Antibody Fv substitutions against a DUF5783 family protein

The target is a DUF5783 family protein from Halomicroarcula laminariae.

Target sequence: MTDFDPEQFEDKYANYFPQLQKAYQQAFEVMNDRYDSELVHAIDQQILNESEPFYDDDQGFYVELPESPVDRLTAIIVDDEKLSTVLEEYVGQIETELHDIFGVER

Starting Fv, numbered sequentially along each chain: VH: EVQLVESGGGLVQPGGSLRLSCAASGFTYKRDAAHWVRQAPGKGLEWVASILIKERATYYADSVKGRFTISADTSKNTAYLQMNSLRAEDTAVYYCARQRLGPSLYNYIKYWGQGTLVTVSS VL: DIQMTQSPSSLSASVGDRVTITCRASQSIFDALAWYQQKPGKAPKLLIYSADNLQSGVPSRFSGSRSGTDFTLTISSLQPEDFATYYCQQYFYLQLTFGEGTKVEIK

Folding the sequences together gives this model.
């Protein structure tokens, strides 16, 4: 469990890069076990590659997606409604992993 | 077209200084890191220094701390390596690399330069 | 301080042989490992990223795998153009770390 300082999270890549990667990797493993591996890889490669994790005292950790995230997926063909559902679940998993790794209650 | 172009290498005497440049073009990341990696003749790849360009955080290998300074000029999309107090063991080809800085699985180092030779010899 | 232990340091093989090169990370780096090929006088060329993903334009005879902190590069049928030195490299931590390299010589 990592010592978390919200002020240090303003420079998150300098202070917490391995912890952020661990959160995304652990979320990937959960999603990859749950859904088709080709879909999960494409989401990480084409959508989450432009995502950014943030922290707010009221919300806790949250992940900001790039604009029009569903439209960024071109590596496979998938129904937009299914993609939106899986993406929402994936983002939620990343946020869960961030709370767990940093020891912050939801 | 993505390009990383190193320059500034050459022959220099021990104790001298050189400044390497790495000009990047053909890509844009919201956040990125620049790295310098060197390879002495007949040897493996050795990481030298990194900078988180937006955060301006810098990191150095022990072998160069206090002698080398990495910096970046975002307006020119260029990273620099100021090398002072050069030693014979600093003789190497110096590569620059740029990396997307983010937590995705696809934050691998995608772009490398062709290298610039630094020779430190009397 | 992460260490990447690469083996073997060199090997000789014949065209058509299956070649396996290994890297071990001293601590978990998840899938944040790349494999590079370097030919004399050239910059390193990316072969594999994220442990097992083949870079565009790389022949399918190259593959990667992970088991915990052990990573493997496999060339399923060695070709004459595969004479090179191969490096693993972790990018989980910002202090990048390379394996010592494996020189592959064609007999």
């Amino acid at each position: 469990m990592t010592d978390f300082d919200p002020e240090q999270f303003e420079d998150k890549y300098a202070n917490y890069f391995p912890q952020l990667q661990k959160a995304y990797q652990q979320a990937f493993e959960v999603m990859n076990d749950r859904y088709d591996s080709e879909l999960v890889h494409a989401i990480d490669q084409q959508i989450l590659n432009e995502s950014e994790p943030f922290y707010d005292d009221d919300q806790g950790f949250y992940v900001e997606l790039p604009e029009s995230p569903v439209d960024r997926l071109t590596a496979i063909i998938v129904d937009d409604e299914k993609l939106s559902t899986v993406l929402e679940e994936y983002v939620g998993q990343i946020e869960t992993e961030l709370h767990d790794i940093f020891g912050v209650e939801r | 077209e993505v390009q990383l172009v190193e320059s500034g290498g050459g022959l220099v005497q021990p104790g001298g200084s050189l400044r390497l440049s790495c000009a990047a073009s053909g890509f844009t990341y919201k956040r990125d890191a620049a790295h310098w990696v060197r390879q002495a003749p007949g040897k493996g790849l050795e990481w030298v220094a990194s900078i988180l360009i937006k955060e301006r955080a810098t990191y150095y290998a022990d072998s160069v701390k206090g002698r080398f300074t990495i910096s970046a000029d975002t307006s020119k999309n260029t990273a620099y390596l100021q090398m002072n107090s050069l030693r014979a063991e600093d003789t190497a080809v110096y590569y620059c690399a740029r990396q997307r800085l983010g937590p995705s699985l696809y934050n691998y180092i995608k772009y490398w330069g062709q290298g610039t030779l630094v020779t430190v010899s009397s | 301080d992460i260490q990447m232990t690469q083996s073997p340091s060199s090997l000789s093989a014949s065209v058509g042989d299956r070649v396996t090169i290994t890297c071990r990370a001293s601590q978990s780096i998840f899938d944040a490992l790349a494999w590079y090929q370097q030919k004399p006088g050239k910059a390193p060329k990316l072969l594999i990223y994220s442990a097992d993903n083949l870079q565009s334009g790389v022949p399918s005879r190259f593959s990667g795998s992970r088991s915990g902190t052990d990573f493997t590069l496999t060339i399923s049928s060695l070709q004459p153009e595969d004479f090179a030195t191969y490096y693993c490299q972790q990018y989980f931590y910002l202090q990048l770390t390379f394996g010592e390299g494996t020189k592959v010589e064609i007999k």

All structures and binding effects here are inferred by computation, not observed experimentally.

1. After two heavy-chain substitutions, L to R at position 101 and L to A at position 105, the binder is predicted to hold the target more loosely than the current lead, the starting Fv, does. In CDR-H3, R101 keeps the leucine's contact with target F17 but loses Y13. A105 still reaches target Q25 and F28, retaining only the backbone hydrogen bond at D44. Thinner hydrophobic packing is a plausible cause, at either site or both.

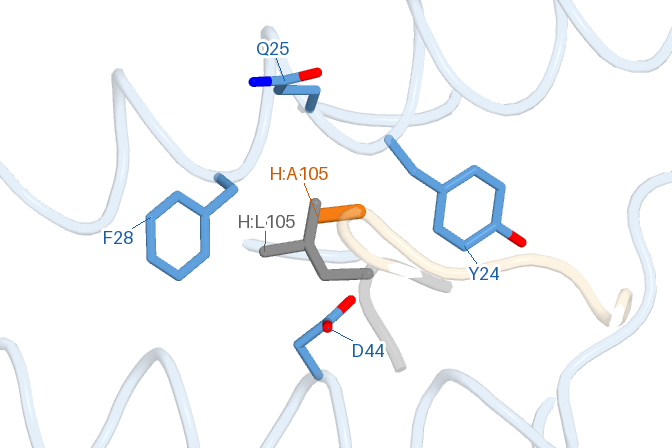
Heavy L to A at position 105 near target Y24, Q25, F28 and D44, with the old side chain gray, the new one orange and target residues blue. Dashes in these pictures mark polar contacts in a single prediction; the text goes by what most predictions agree on, which may be fewer bonds.

2. Introduced together, heavy P to D at position 103 and light F to H at position 92 produce a large predicted loss in binding. In the current lead, the proline nestles among target Y13, L20, Y24 and P53, while the CDR-L3 phenylalanine lies against P18, Q21 and K22. The mutant cannot be placed reliably, so I can only suspect that polar groups suit these spots poorly.

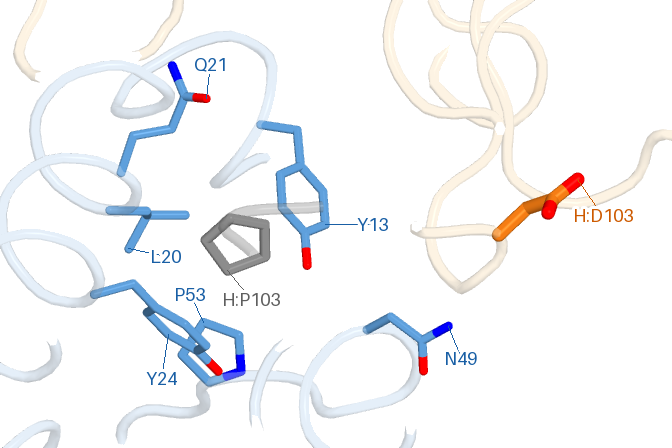
Heavy P to D at position 103, overlaid on the earlier pose, with target Y13, L20, Q21, Y24, N49 and P53.

3. For heavy N to S at position 107, predicted affinity declines. The CDR-H3 asparagine hydrogen-bonds to target Q21, whereas serine makes no lasting contact, probably because it is too short. Heavy Y59 also loses its hydrogen bond to the backbone of target A14.

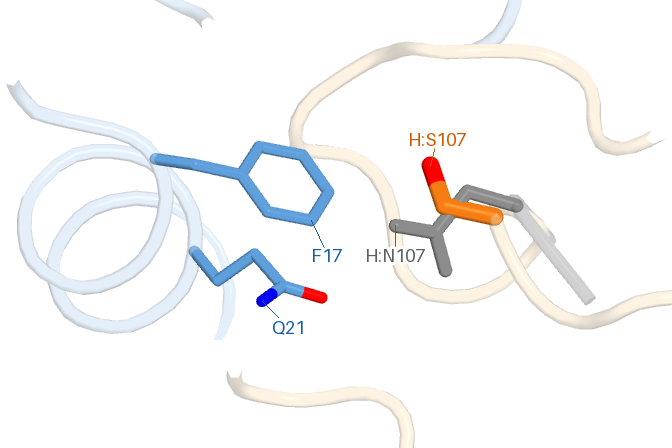
Heavy N to S at position 107, with target F17 and Q21.

4. With heavy R to T at position 100, the modelled grip is looser than the current lead's. The arginine forms a salt bridge from CDR-H3 to target E50. Threonine has neither the charge nor the reach, and nothing replaces that pairing, which likely explains the loss.

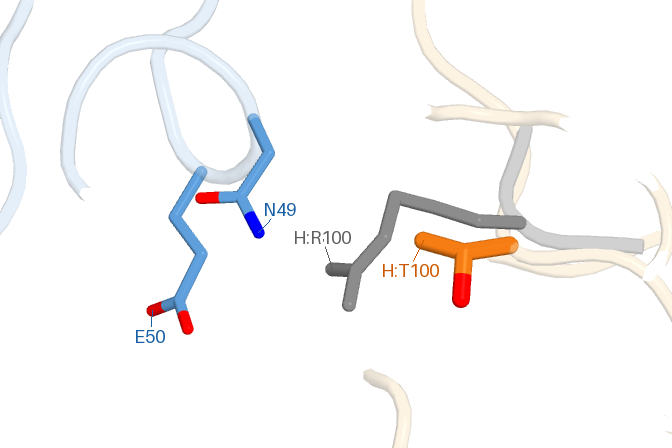
Heavy R to T at position 100, with target N49 and E50.

5. Light N to T at position 53 produces essentially no change in predicted binding, and the current lead stays. This CDR-L2 asparagine only grazes target H41, and threonine has no stable partner, so there seems little to lose. A new hydrogen bond from heavy R100 to the backbone of target N49 brings no evident benefit.

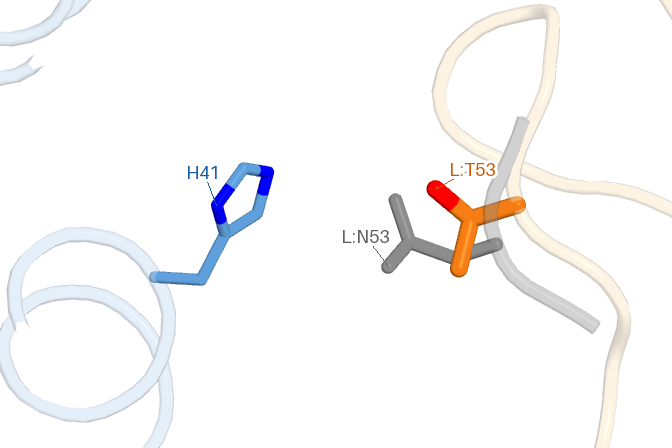
Light N to T at position 53, with target H41.

6. For heavy R to K at position 31, computed affinity is about level with the current lead, which is retained. Lysine reproduces the CDR-H1 arginine's salt bridge to target E52, its packing on Y13 and its proximity to the like-charged K12. Some CDR-H3 contacts shift, but either long, positive side chain appears to serve.

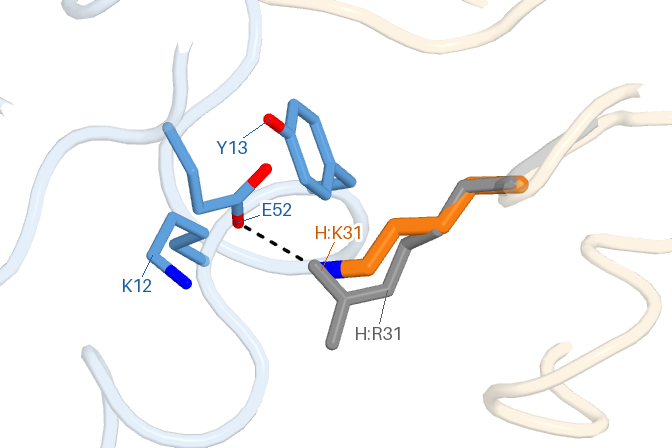
Heavy R to K at position 31, with target K12, Y13 and E52.

7. After heavy L to A at position 52 and heavy R to G at position 100, the binder is expected to hold on far more loosely. The changes remove the CDR-H2 leucine covering target Y13 and A14 and the arginine paired with E50. No dependable pose emerges. Mutant 4 suggests the arginine accounts for part of this, but the leucine's share is unknown.

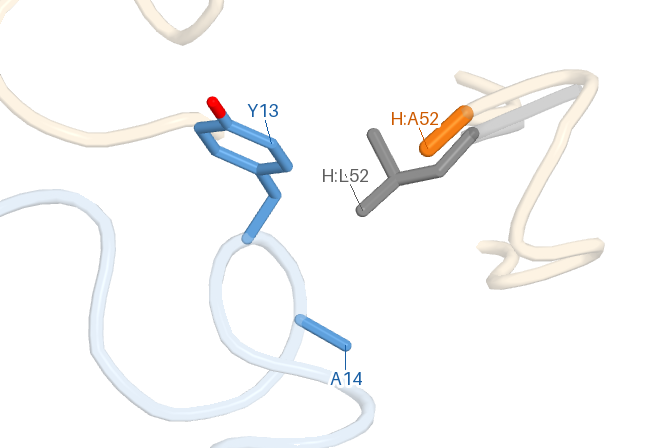
Heavy L to A at position 52, overlaid on the earlier pose, with target Y13 and A14.

8. Two light-chain substitutions, N to I at position 53 and Y to N at position 91, produce a predicted gain in binding. Isoleucine rests against target H41, which asparagine only skimmed. In CDR-L3, the tyrosine scarcely met target F17 and Q21, whereas N91 hydrogen-bonds to Q21 through its own backbone. Heavy R100 and S104 gain packing around target L48 to E50, although heavy N107 loses its bond to Q21. The fit may be closer overall, but neither substitution can be credited alone. This mutant becomes the current lead.

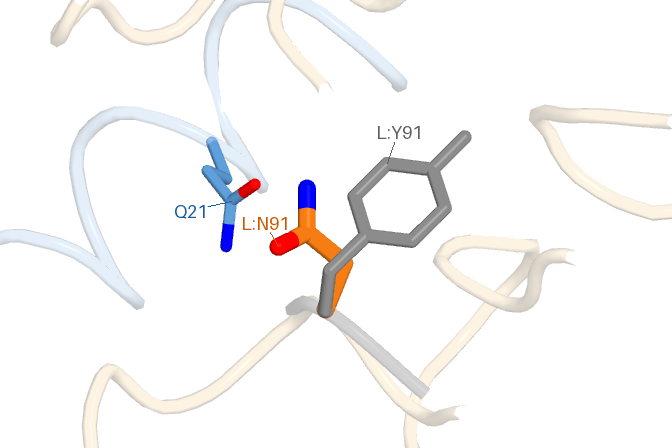
Light Y to N at position 91, with target Q21.

9. With heavy L to Y at position 101 and light Y to F at position 93, predicted affinity falls below the current lead's. Heavy Y101 still meets target Y13 and F17, and light F93 still lies on P18. Heavy L52 slips off target A14 and heavy Y106 off N49, perhaps to accommodate the larger ring, but the contacts offer no clear explanation.

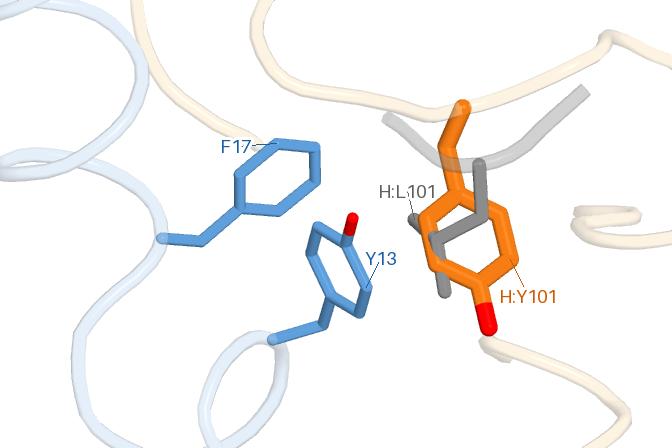
Heavy L to Y at position 101, with target Y13 and F17.

10. After heavy Y to L at position 106 and light I back to N at position 53, the modelled hold is far looser. The CDR-H3 leucine keeps the tyrosine's packing on target Q45 and N49 but lacks its backbone hydrogen bond to D44. Light N53 exchanges packing on target H41 for a hydrogen bond. Heavy R100 and S104 also lose packing on target N49 and L48, so the pair may unseat the loop.

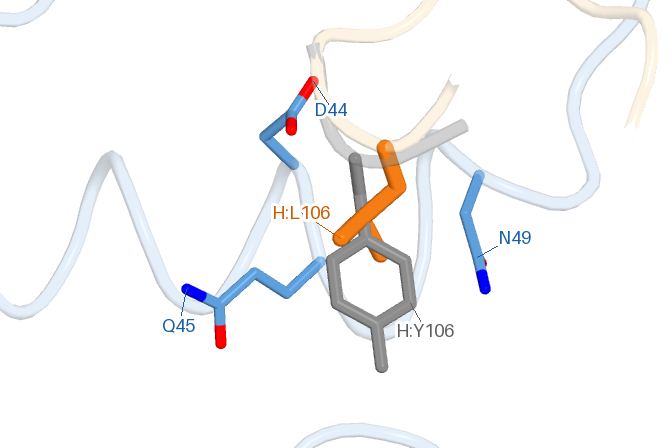
Heavy Y to L at position 106, with target D44, Q45 and N49.

11. Introduced into the current lead, heavy G to Y at position 102 and heavy S to H at position 104 produce a large computed loss in binding. Where glycine hardly met the target, tyrosine reaches Y24, D44, L48 and N49. Histidine trades the serine's contact with target L48 for Q25 and F28, keeping Y24, and both rings hydrogen-bond to D44. Between them, however, heavy P103 loses target Y13 and P53. The added bulk probably displaces the proline.

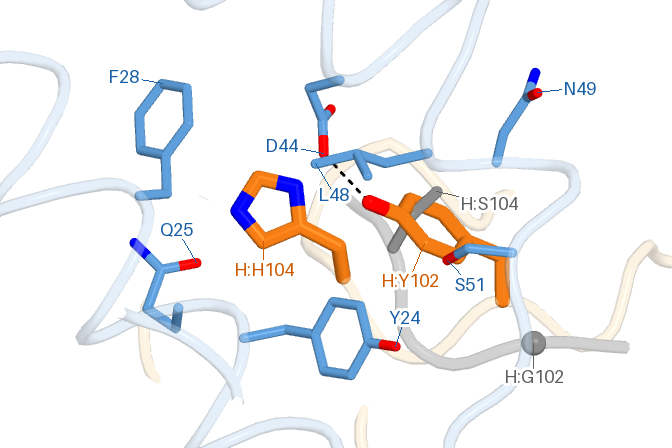
Heavy S to H at position 104 and G to Y at position 102, with target Y24, Q25, F28, D44, L48, N49 and S51.

12. For heavy P to M at position 103, predicted affinity drops steeply. Methionine keeps the proline's partners, target Y13, L20, Q21, Y24 and P53, and adds F17, so the local contacts do not explain it. I suspect proline's ring holds the loop in shape, since heavy R100 and Y106 lose packing on target E50 and N49 without it.

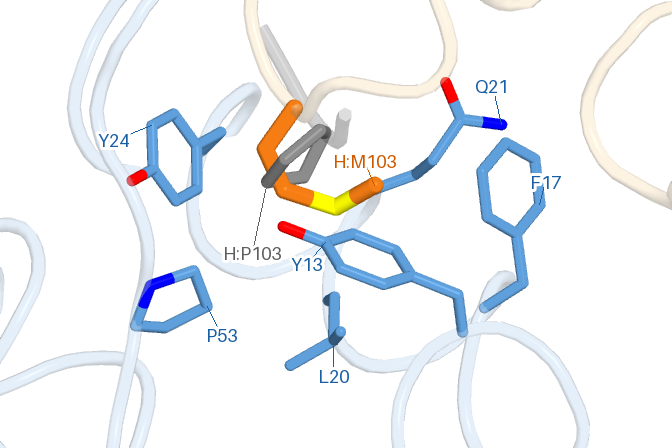
Heavy P to M at position 103, with target Y13, F17, L20, Q21, Y24 and P53.

13. After heavy R to N at position 31 and heavy G to E at position 102, the binder is predicted to hold on about as tightly as the current lead, which stays. Asparagine keeps target Y13 and gives up both the E52 salt bridge and the like charge near K12. Glutamate settles against target N49 and E50, while heavy R100 loses its bridge to E50. New contacts, including a hydrogen bond from heavy E55 to the backbone of target K12, may offset these losses.

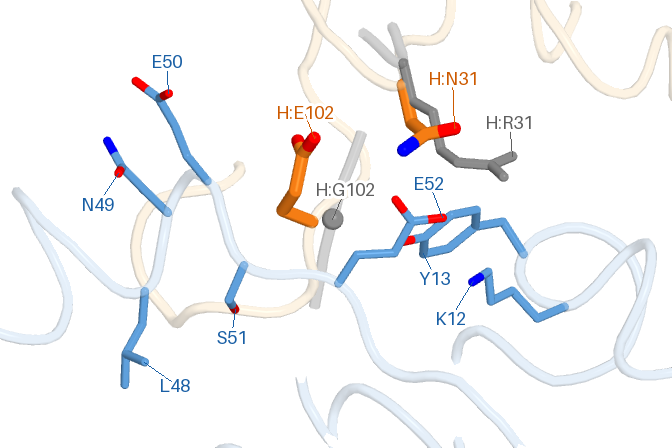
Heavy R to N at position 31 and G to E at position 102, with target K12, Y13, L48, N49, E50, S51 and E52.

14. Light S to L at position 50 produces a loss in predicted binding. The CDR-L2 serine just brushes target Q25, and leucine merely brushes H41 instead. Heavy R100 and Y106 lose packing on target E50 and N49, suggesting that the extra bulk disturbs CDR-H3.

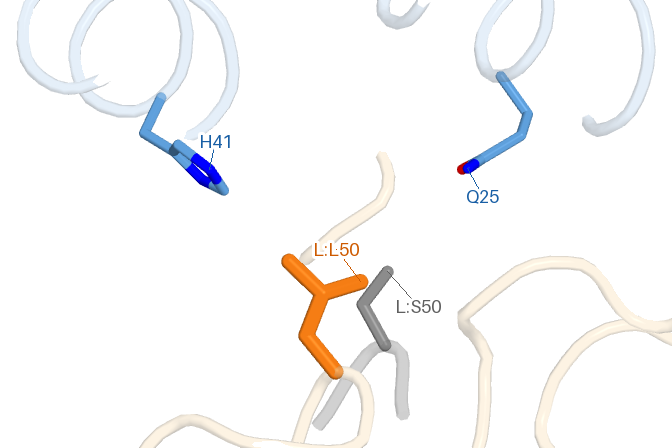
Light S to L at position 50, with target Q25 and H41.

15. With heavy Y to D at position 106 and light D to Y at position 31, computed affinity improves. Heavy D106 keeps the backbone hydrogen bond to target D44 and the packing on Q45, but lets go of N49. In CDR-L1, the old aspartate hydrogen-bonded to target Q25 but sat near the like-charged E29. Tyrosine lies against both and hydrogen-bonds to E29, while light F30 and F92 pick up target Q26 and K22. Relief of repulsion may contribute, though neither substitution is tested alone. Both are carried into the current lead.

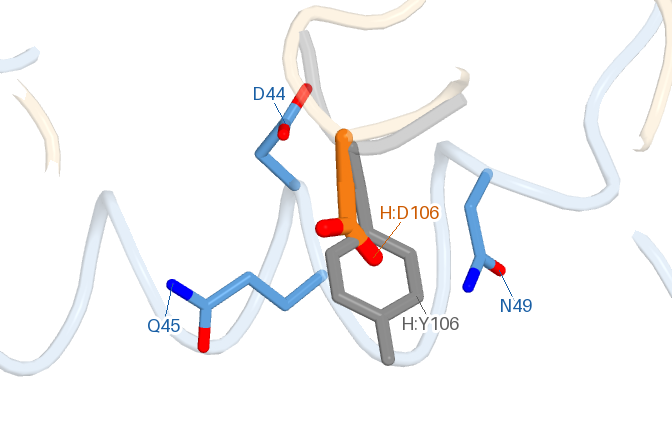
Heavy Y to D at position 106, with target D44, Q45 and N49.

16. After heavy G to T at position 102, the binder is predicted to hold on more tightly than the current lead does. Glycine only grazed target Y13 and F17, whereas threonine packs against N49 and hydrogen-bonds to its backbone. Heavy K30 also gains a backbone hydrogen bond to target E50 and a salt bridge to E52. A compact polar group seems to anchor the loop without the crowding suspected in mutant 11, and the substitution is kept.

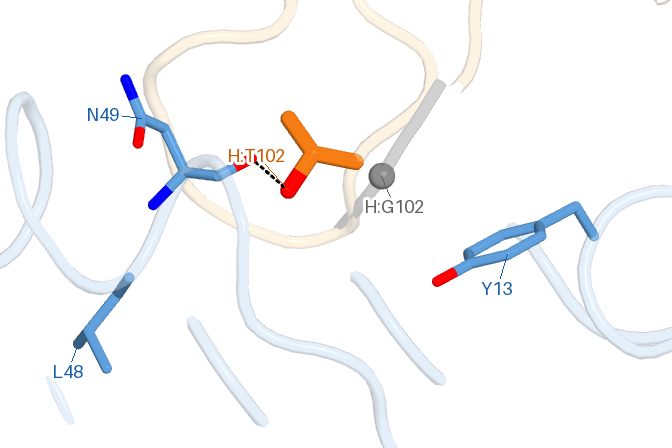
Heavy G to T at position 102, with target Y13, L48 and N49.

Mutant 16 is the best overall, with a confidently modelled interface and predicted binding far stronger than the starting Fv's. It carries heavy T102 and D106 and light Y31, I53 and N91.

Final Fv: VH: EVQLVESGGGLVQPGGSLRLSCAASGFTYKRDAAHWVRQAPGKGLEWVASILIKERATYYADSVKGRFTISADTSKNTAYLQMNSLRAEDTAVYYCARQRLTPSLDNYIKYWGQGTLVTVSS VL: DIQMTQSPSSLSASVGDRVTITCRASQSIFYALAWYQQKPGKAPKLLIYSADILQSGVPSRFSGSRSGTDFTLTISSLQPEDFATYYCQQNFYLQLTFGEGTKVEIK

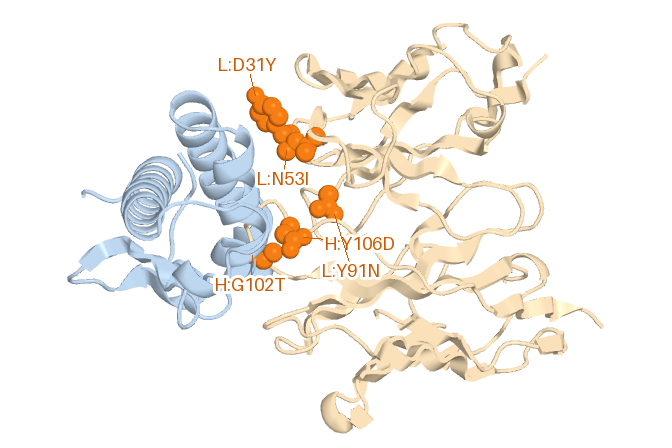
The whole final complex, with the target pale blue, the binder pale orange and side chains that differ from the start as orange spheres.

The predictions favor a CDR-H3 that fits closely against the target's helices. Heavy 103 wants proline among target Y13, L20, Y24 and P53, flanked by a compact hydrogen-bonding threonine at heavy 102 for target N49. Heavy L101 and L105 supply nonpolar cover for target Y13, F17 and F28, and heavy N107 has the reach to bond with Q21. Positive side chains at heavy 30, 31 and 100 complement target E50 and E52, with lysine or arginine serving at heavy 31, although mutant 13 suggests such bridges can be traded.

On the light chain, the models favor a small residue at 50 and retain aromatic F30, F92 and Y93 along target P18 to Q26. Light I53 with N91, and light Y31 with heavy D106, are supported only as pairs. The changes to avoid are replacing heavy P103, shortening heavy R100 or N107 without compensation, putting rings at both heavy 102 and 104, and enlarging light S50. Extra contacts alone do not ensure better predicted binding.